# Designing a minibinder for a polymerase beta nucleotidyltransferase domain

The target is a polymerase beta nucleotidyltransferase domain-containing protein from the Patescibacteria group.

Target sequence: MSSVQYAYMKIKVPAQLEALRNKYQLQLILLHGSHVSGKLHPKSDVDIAVVRERNNSRLDTLSLITDLGTVLATDRIDVADITHADPLFLYAVVAKSQLVAGSLSDFQALQLKAFQRYQDYQPFLKQEAQFIKEQLKTYVSA

Starting binder sequence: SHRRLIFVVRFLAAQRFSPYFRLFFDDDDDDDEDYFSLSYFIFLLKRYQEIVLSALSDDDDDDIRVIRSFFKNLFPKIRRKIERRRRRIRRRQ

Predicted complex (target, then binder):
Amino acid sequence: MSSVQYAYMKIKVPAQLEALRNKYQLQLILLHGSHVSGKLHPKSDVDIAVVRERNNSRLDTLSLITDLGTVLATDRIDVADITHADPLFLYAVVAKSQLVAGSLSDFQALQLKAFQRYQDYQPFLKQEAQFIKEQLKTYVSA
Amino acid sequence: SHRRLIFVVRFLAAQRFSPYFRLFFDDDDDDDEDYFSLSYFIFLLKRYQEIVLSALSDDDDDDIRVIRSFFKNLFPKIRRKIERRRRRIRRRQ
């Protein structure tokens, strides 16, 4: 997705994206970018993250992708439901994302929540990583 | 042996780090109807790879090369799942 295509998409279709947000009962629709090295990196994928409303317990992701494809004129769409994402993924997405549908106040609250959860979770993530490292060293040296 | 190293890396990925990795270690005869996020899986893969390579940083360069190749060889499997998903989406339209 070129930067011109990205900007055009953001400007031209806001009402259609708000309609999809309501249809699927989403608090937020975000556009985010993560660089993926190697052959799997599809240069044209549009990376979408969504946060569900509190009273919405599930998402029909394939239907949403189909509708987004119609609105955005591409079938190269990835959707991540970040409503209950782990703190690392939540922060990684939110820190490099752009609000596409939903209120700015909700997005800003999510940014703050993501940063706070990321900070609070650091000791547990370090313990998980250390456990894996110790297991690898045991098996490799045996 | 490098086979033992790869077995342990696969085992820890699926059993201790994230069961999501089973989608890509098992053969393709599983019919996975559930949606998976490519961006989420790539995030998990990069994070796990960093942990593994960090744990092996003082090891033989051959071990490091084998592990990098292992992670690189997962990408064709991911590509096949993405193309399968795209075919399902086209059929729905």
């Amino acid at each position: 997705m070129s930067s011109v295509q990205y900007a055009y998409m953001k400007i031209k279709v806001p009402a259609q994206l708000e309609a999809l947000r309501n249809k699927y009962q989403l608090q937020l629709i975000l556009l985010h970018g993560s660089h993926v090295s190697g052959k799997l990196h599809p240069k044209s994928d549009v990376d979408i993250a969504v946060v569900r409303e509190r009273n919405n317990s599930r998402l029909d992701t394939l239907s949403l992708i189909t509708d987004l494809g119609t609105v955005l004129a591409t079938d190269r769409i990835d959707v991540a439901d970040i409503t209950h994402a782990d703190p690392l993924f939540l922060y990684a997405v939110v820190a490099k994302s752009q609000l596409v549908a939903g209120s700015l106040s909700d997005f800003q609250a999510l940014q703050l929540k993501a940063f706070q959860r990321y900070q609070d979770y650091q000791p547990f993530l370090k313990q998980e990583a250390q456990f894996i490292k110790e297991q690898l060293k045991t098996y490799v040296s045996a | 042996s490098h086979r033992r190293l790869i077995f342990v890396v696969r085992f820890l990925a699926a059993q201790r780090f994230s069961p999501y990795f089973r989608l890509f270690f098992d053969d393709d005869d599983d019919d996975d109807e559930d949606y998976f996020s490519l961006s989420y899986f790539i995030f998990l893969l990069k994070r796990y790879q960093e942990i593994v390579l960090s744990a092996l940083s003082d090891d033989d360069d051959d071990d490091i090369r084998v592990i990098r190749s292992f992670f690189k060889n997962l990408f064709p499997k991911i590509r096949r799942k993405i193309e399968r998903r795209r075919r399902r989406i086209r059929r729905r339209q």

All structures and binding effects described here are predicted by computation, and none is an experimental result.

## Helix 2 and its neighbours

The first mutant carries I51V, R79K, R88K and R90K in the binder, and it scores level with the starting design. V51, in helix 2, still rests against target A129 and I132, so this contact appears to tolerate one carbon fewer. Of the helix 3 arginines replaced, only R90 has a salt bridge, to target D75, and K90 merely brushes that residue. The starting design remains the incumbent, the best design so far and the parent of each new mutant.

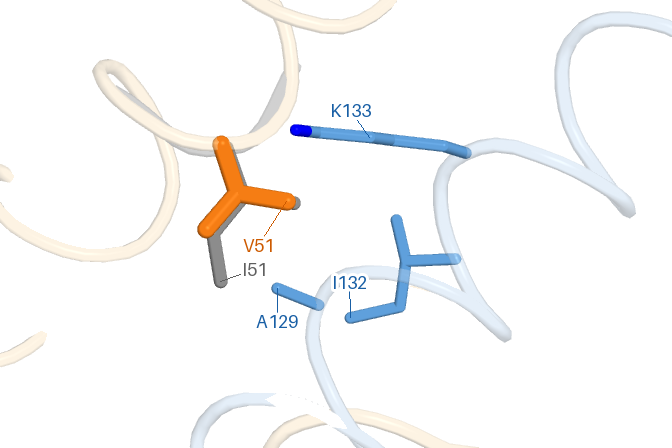
I51V beside target A129, I132 and K133, with the old side chain in gray, the new one in orange and target residues in blue. In every panel, a dashed line is a polar contact in that particular model; the text counts only contacts that most of the models share.

Combining I42M, R47H, R86L and R87E is predicted to be harmless, with no gain. In helix 2, H47 keeps the arginine's contact with target L88 and trades its salt bridge to target E128 for a hydrogen bond. L86 gives up a salt bridge to target D45 but also removes a positive charge from beside target R76, effects that may cancel. The binder shifts its pose, and the incumbent stays.

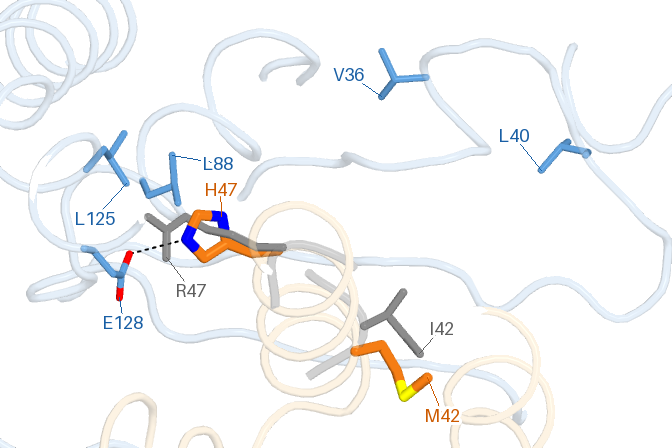
R47H and I42M, with target L88, L125 and E128 among the residues shown.

With L44H, R47H and R84K, the modelled interface improves. L44 has no lasting contact, whereas H44 hydrogen bonds to target D86 and lies against target L88. Histidine suits such a mixed patch, offering both polar nitrogens and a flat ring. H47 keeps only the L88 contact, and in the shifted pose binder R16 takes over the salt bridge to target E128. K84 stays clear of the target. H44 is a plausible source of the gain, though it is not tested alone. All three mutations pass into the new incumbent.

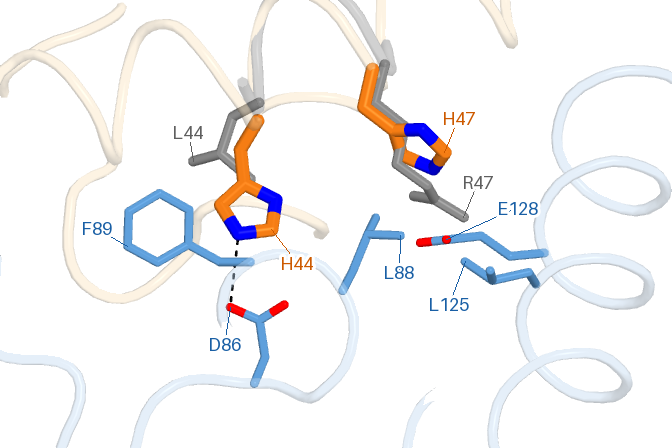
R47H and L44H near target D86, L88, F89 and E128.

## The loop before helix 2 and the hydrophobic patch

The mutant S37I, L38N, Y40F, I89W scores about the same as the incumbent and is set aside. I37 lacks the hydroxyl with which serine bonds to target D78, and binder Y35, in the same loop, also loses its hydrogen bonds. F40 meets target F89 just as tyrosine does. In helix 3, W89 leaves target L62 to lie against target T66 and D75, hydrogen bonding to T66, which may offset the losses.

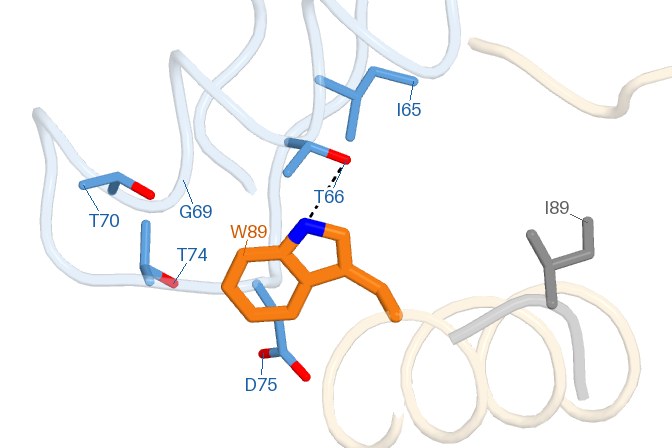
I89W near target I65, T66 and D75, with the old binder superimposed on the new pose.

R4L, H44I, H47E and R79Y together are predicted to be very harmful. I44 cannot hydrogen bond to target D86 and contacts target F89 instead, while E47 leaves target L88 for target A92 and a salt bridge with target K96. The pose changes, and binder Y40 loses its hold on F89. L4 still touches target Y139, and Y79 makes no lasting contact. A new salt bridge seems poor compensation for disturbing the middle of helix 2.

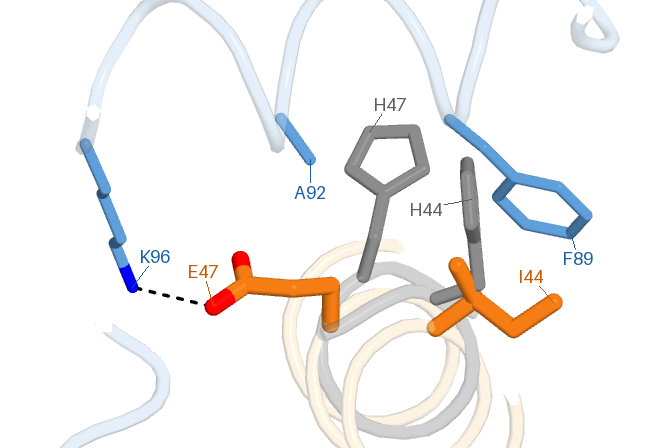
H47E and H44I near target F89, A92 and K96, with the old binder overlaid on the new pose.

The modelled interface deteriorates with F7E, R16K and F43W. Contacts offer little explanation: W43 covers the same hydrophobic patch as phenylalanine, formed by target L88, F89 and A92, K16 keeps the salt bridge to target E128, and position 7 engages the target in neither form. The larger indole may fit less comfortably, but the other mutations could also be responsible.

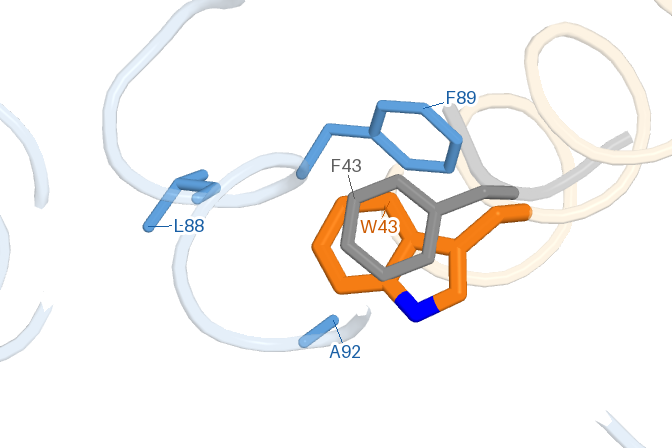
F43W against target L88, F89 and A92.

The mutant S37A, F43K, R86H, R90D scores far below the incumbent. It cannot be placed reliably on the target, so only the old contacts can be interpreted. The mutations remove the S37 hydrogen bond and R86 salt bridge to target D78, and put a charge where F43 covers the hydrophobic patch. Other mutants tolerate changes at 37 and 86, which casts suspicion on K43, although D90 might also be repelled by target D75.

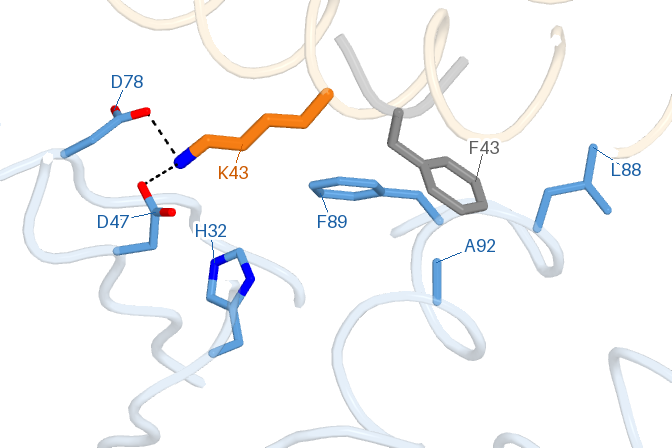
F43K, shown with target residues including D78, L88, F89 and A92.

F25L, L38F, H44Q and I78A leave the predicted binding essentially unchanged, and the incumbent stands. Position 38 bonds to target D78 through its backbone, which phenylalanine does as readily as leucine. Q44 only grazes target D86, so the histidine's hydrogen bond appears dispensable in this combination. Binder positions 25 and 78 have no regular partner on the target.

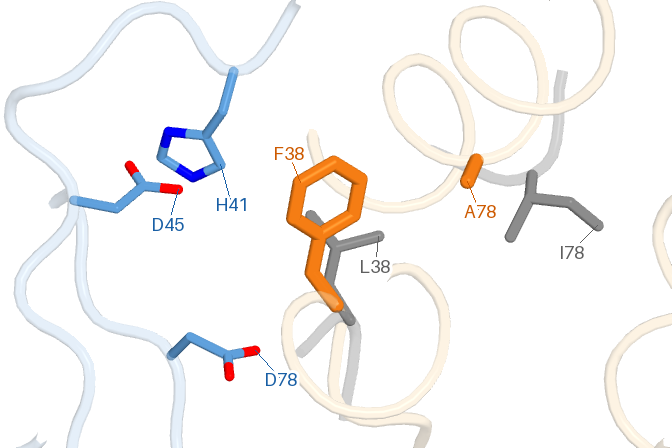
L38F and I78A, with target H41, D45 and D78.

## Helix 1 and the target's C-terminal helix

R4Y, V9F and L12V are predicted to be harmful as a set. In helix 1, L12 reaches target I132 and Q135, but the shorter V12 reaches only I132. Y4 preserves the contact with target Y139, while F9 loses valine's marginal touch on target L136. Reduced packing is a reasonable explanation, and valine also favors a helix less than leucine does.

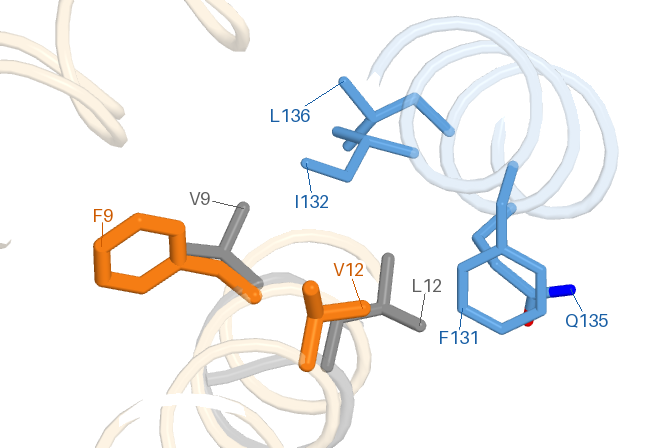
L12V and V9F beside target F131, I132, Q135 and L136.

The mutant F7I, V8I, A14Q, L38Q scores alongside the incumbent without displacing it. I8 sits against target L136 and Y139 as valine does, so its extra carbon finds no new partner. Positions 7 and 14 remain out of contact. Q38 retains the backbone bond to target D78, showing that this bond can form with a polar side chain too.

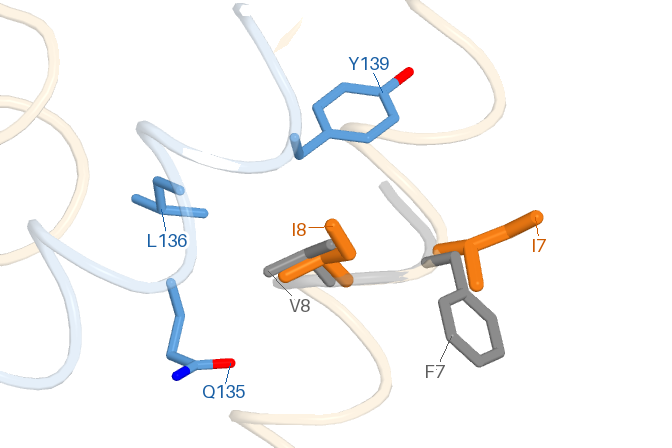
V8I and F7I near target Q135, L136 and Y139.

## Aromatic contacts and the acidic surface

Y35F, F43V and I89M are predicted to be neutral, and none is kept. Without its hydroxyl, F35 loses the hydrogen bonds to target D78 and the backbone of target V79, yet its ring lies on target T61, L62 and I65. V43 lets go of target L88 but still covers target F89 and A92, and M89 retains the contact with target L62. Nonpolar packing may therefore matter more at 35 and 43 than the exact side chain.

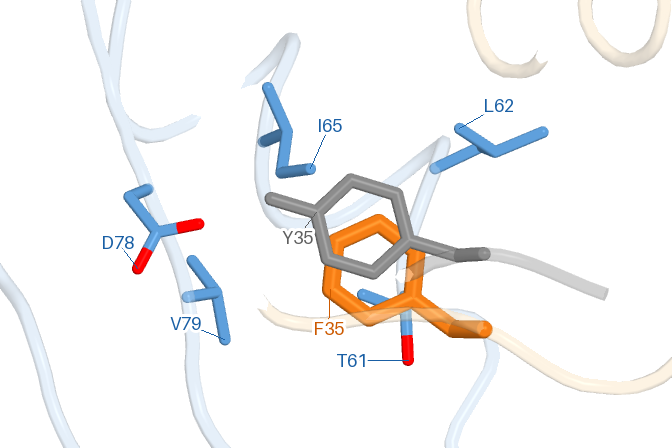
Y35F among target T61, L62, I65, D78 and V79.

H44Y, V52L, L56F and R86F bring the design below the incumbent. Y44 keeps the hydrogen bond to target D86 and extends its packing to target F89. L52 and F56 both rest on target L136, while F86 exchanges a salt bridge with target D78 for contact with target I65. These contacts do not clearly account for the decline, although several enlarged side chains together could crowd the interface.

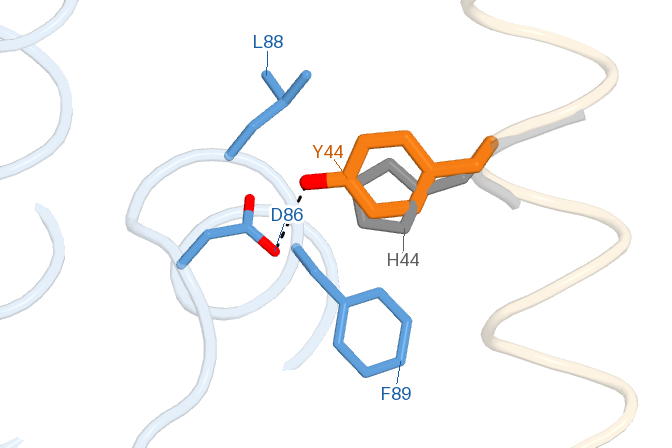
H44Y beside target D86, L88 and F89.

Introducing D26A, L38F, S54A and R86Q is predicted to be harmless, but it brings no advance and the incumbent is retained. F38 again keeps the backbone bond to target D78, and positions 26 and 54 have no contacts to lose. Q86 drops the arginine's salt bridge to D78 at no apparent net cost, suggesting that this ion pair contributes little.

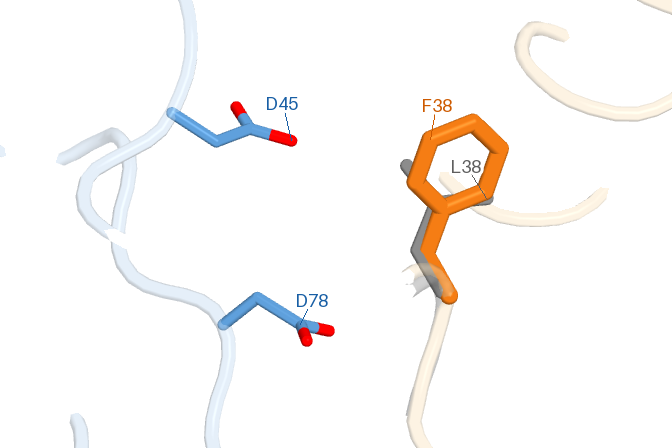
L38F near target D45 and D78.

## The ends and flanks of the interface

The mutant V8A, L38F, I82N, R90K scores above the incumbent. A8 withdraws from target L136 but still touches target Y139. K90 lies against target D75 and forms a salt bridge that the incumbent's R90 does not. F38 keeps its backbone bond, and N82 is out of contact. Meanwhile binder H47 gains a hydrogen bond to target E128, and binder I51 also comes to rest on that residue. L38F and R90K each appear in earlier neutral mutants, so the gain may depend on the combination or on the other two mutations. All four are carried into the new incumbent.

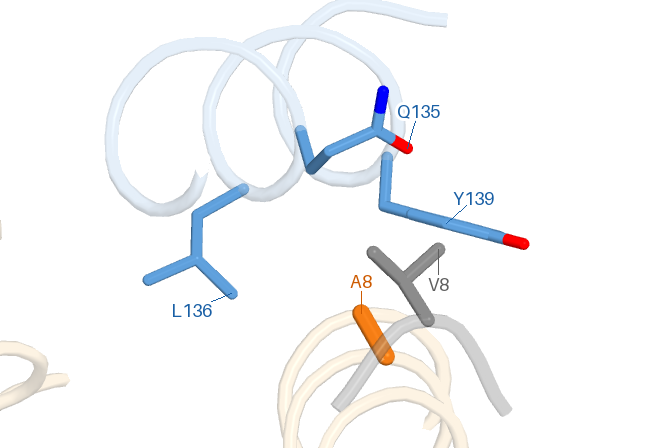
V8A beside target Q135, L136 and Y139.

With D26A, D60N and F75R, the modelled interface deteriorates. None of these binder positions engages the target before or after, so contacts do not explain the result. Each mutation makes the binder more positive, and F75R replaces a hydrophobic residue in helix 3, so an indirect effect on charge balance or folding is possible.

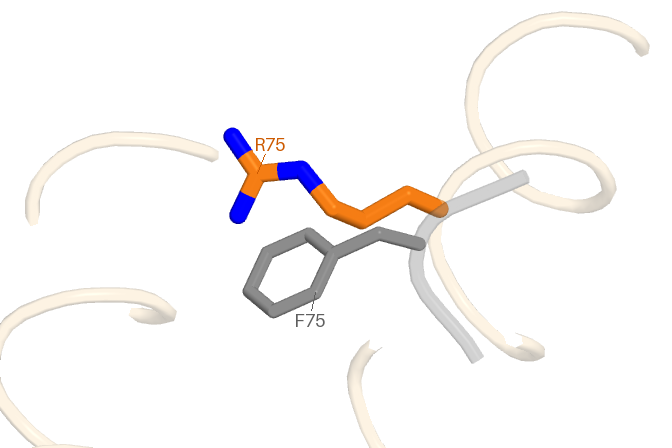
F75R, with no target residue close enough to be drawn.

F38T, I51G, V52M and E83D are together predicted to be harmful. I51 spans target E128, A129 and I132, whereas G51 scarcely reaches I132. Glycine also tends to destabilize a helix, unlike the valine tolerated here earlier. The shorter D83 loses glutamate's salt bridge to target R76. T38 keeps the backbone bond to target D78, and M52 adds target I132 to its contact with target L136, apparently too little to compensate.

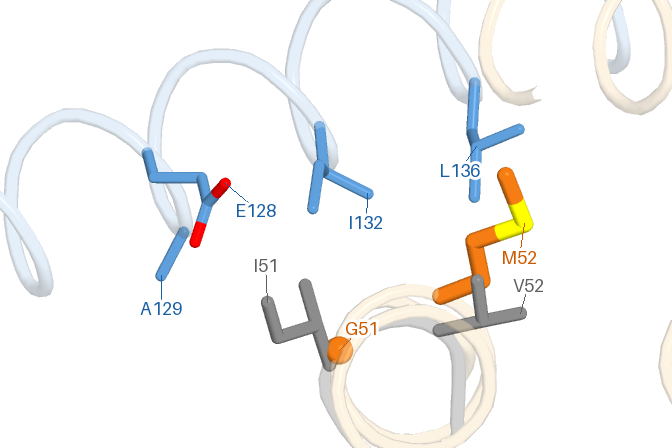
I51G and V52M against target E128, A129, I132 and L136.

## What the target favors

The best design carries V8A, L38F, L44H, R47H, I82N, R84K and R90K. It scores far above the starting design, and its interface is predicted with confidence.

Final binder sequence: SHRRLIFAVRFLAAQRFSPYFRLFFDDDDDDDEDYFSFSYFIFHLKHYQEIVLSALSDDDDDDIRVIRSFFKNLFPKIRRKNEKRRRRIKRRQ

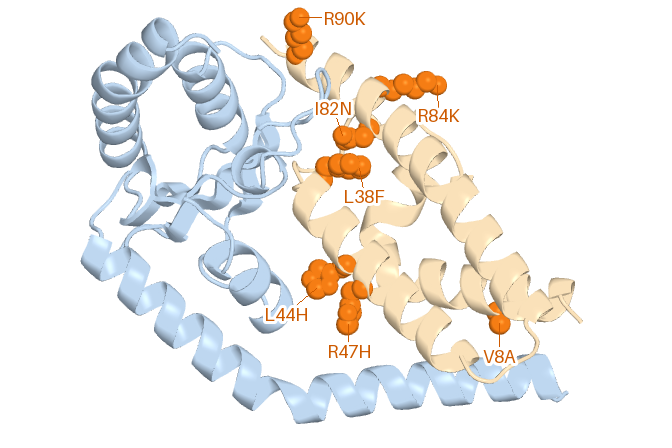
The final complex, with the target in pale blue, the binder in pale orange and side chains that differ from the start as orange spheres.

The predictions favor an interface centred on binder helix 2. Y40 and F43 supply nonpolar cover for the patch at target L88, F89 and A92, while histidines at 44 and 47 combine packing on L88 with hydrogen bonds to target D86 and E128. Y48, I51 and V52 continue the hydrophobic face along target A129, I132 and L136. Helix 1 adds a small A8 against target Y139, L12 against target Q135 and L136, and a positive R16 for target E128.

In the loop, the models favor an aromatic ring at 35 over target T61, L62 and I65. Binder S37, S39 and the backbone of 38 bond to target D78, and position 38 accepts varied side chains. Helix 3 contributes complementary charges, with E83 facing target R76 and K90 facing target D75, while R86 appears replaceable.

Because every mutant combines several mutations, the warnings are inferences. The predictions argue against a charge or a tryptophan at 43, glycine at 51, a shorter side chain at 12, larger ones at 52, aspartate at 90, and replacing the histidines with isoleucine and glutamate. Even mutations away from the target can lower the predicted binding.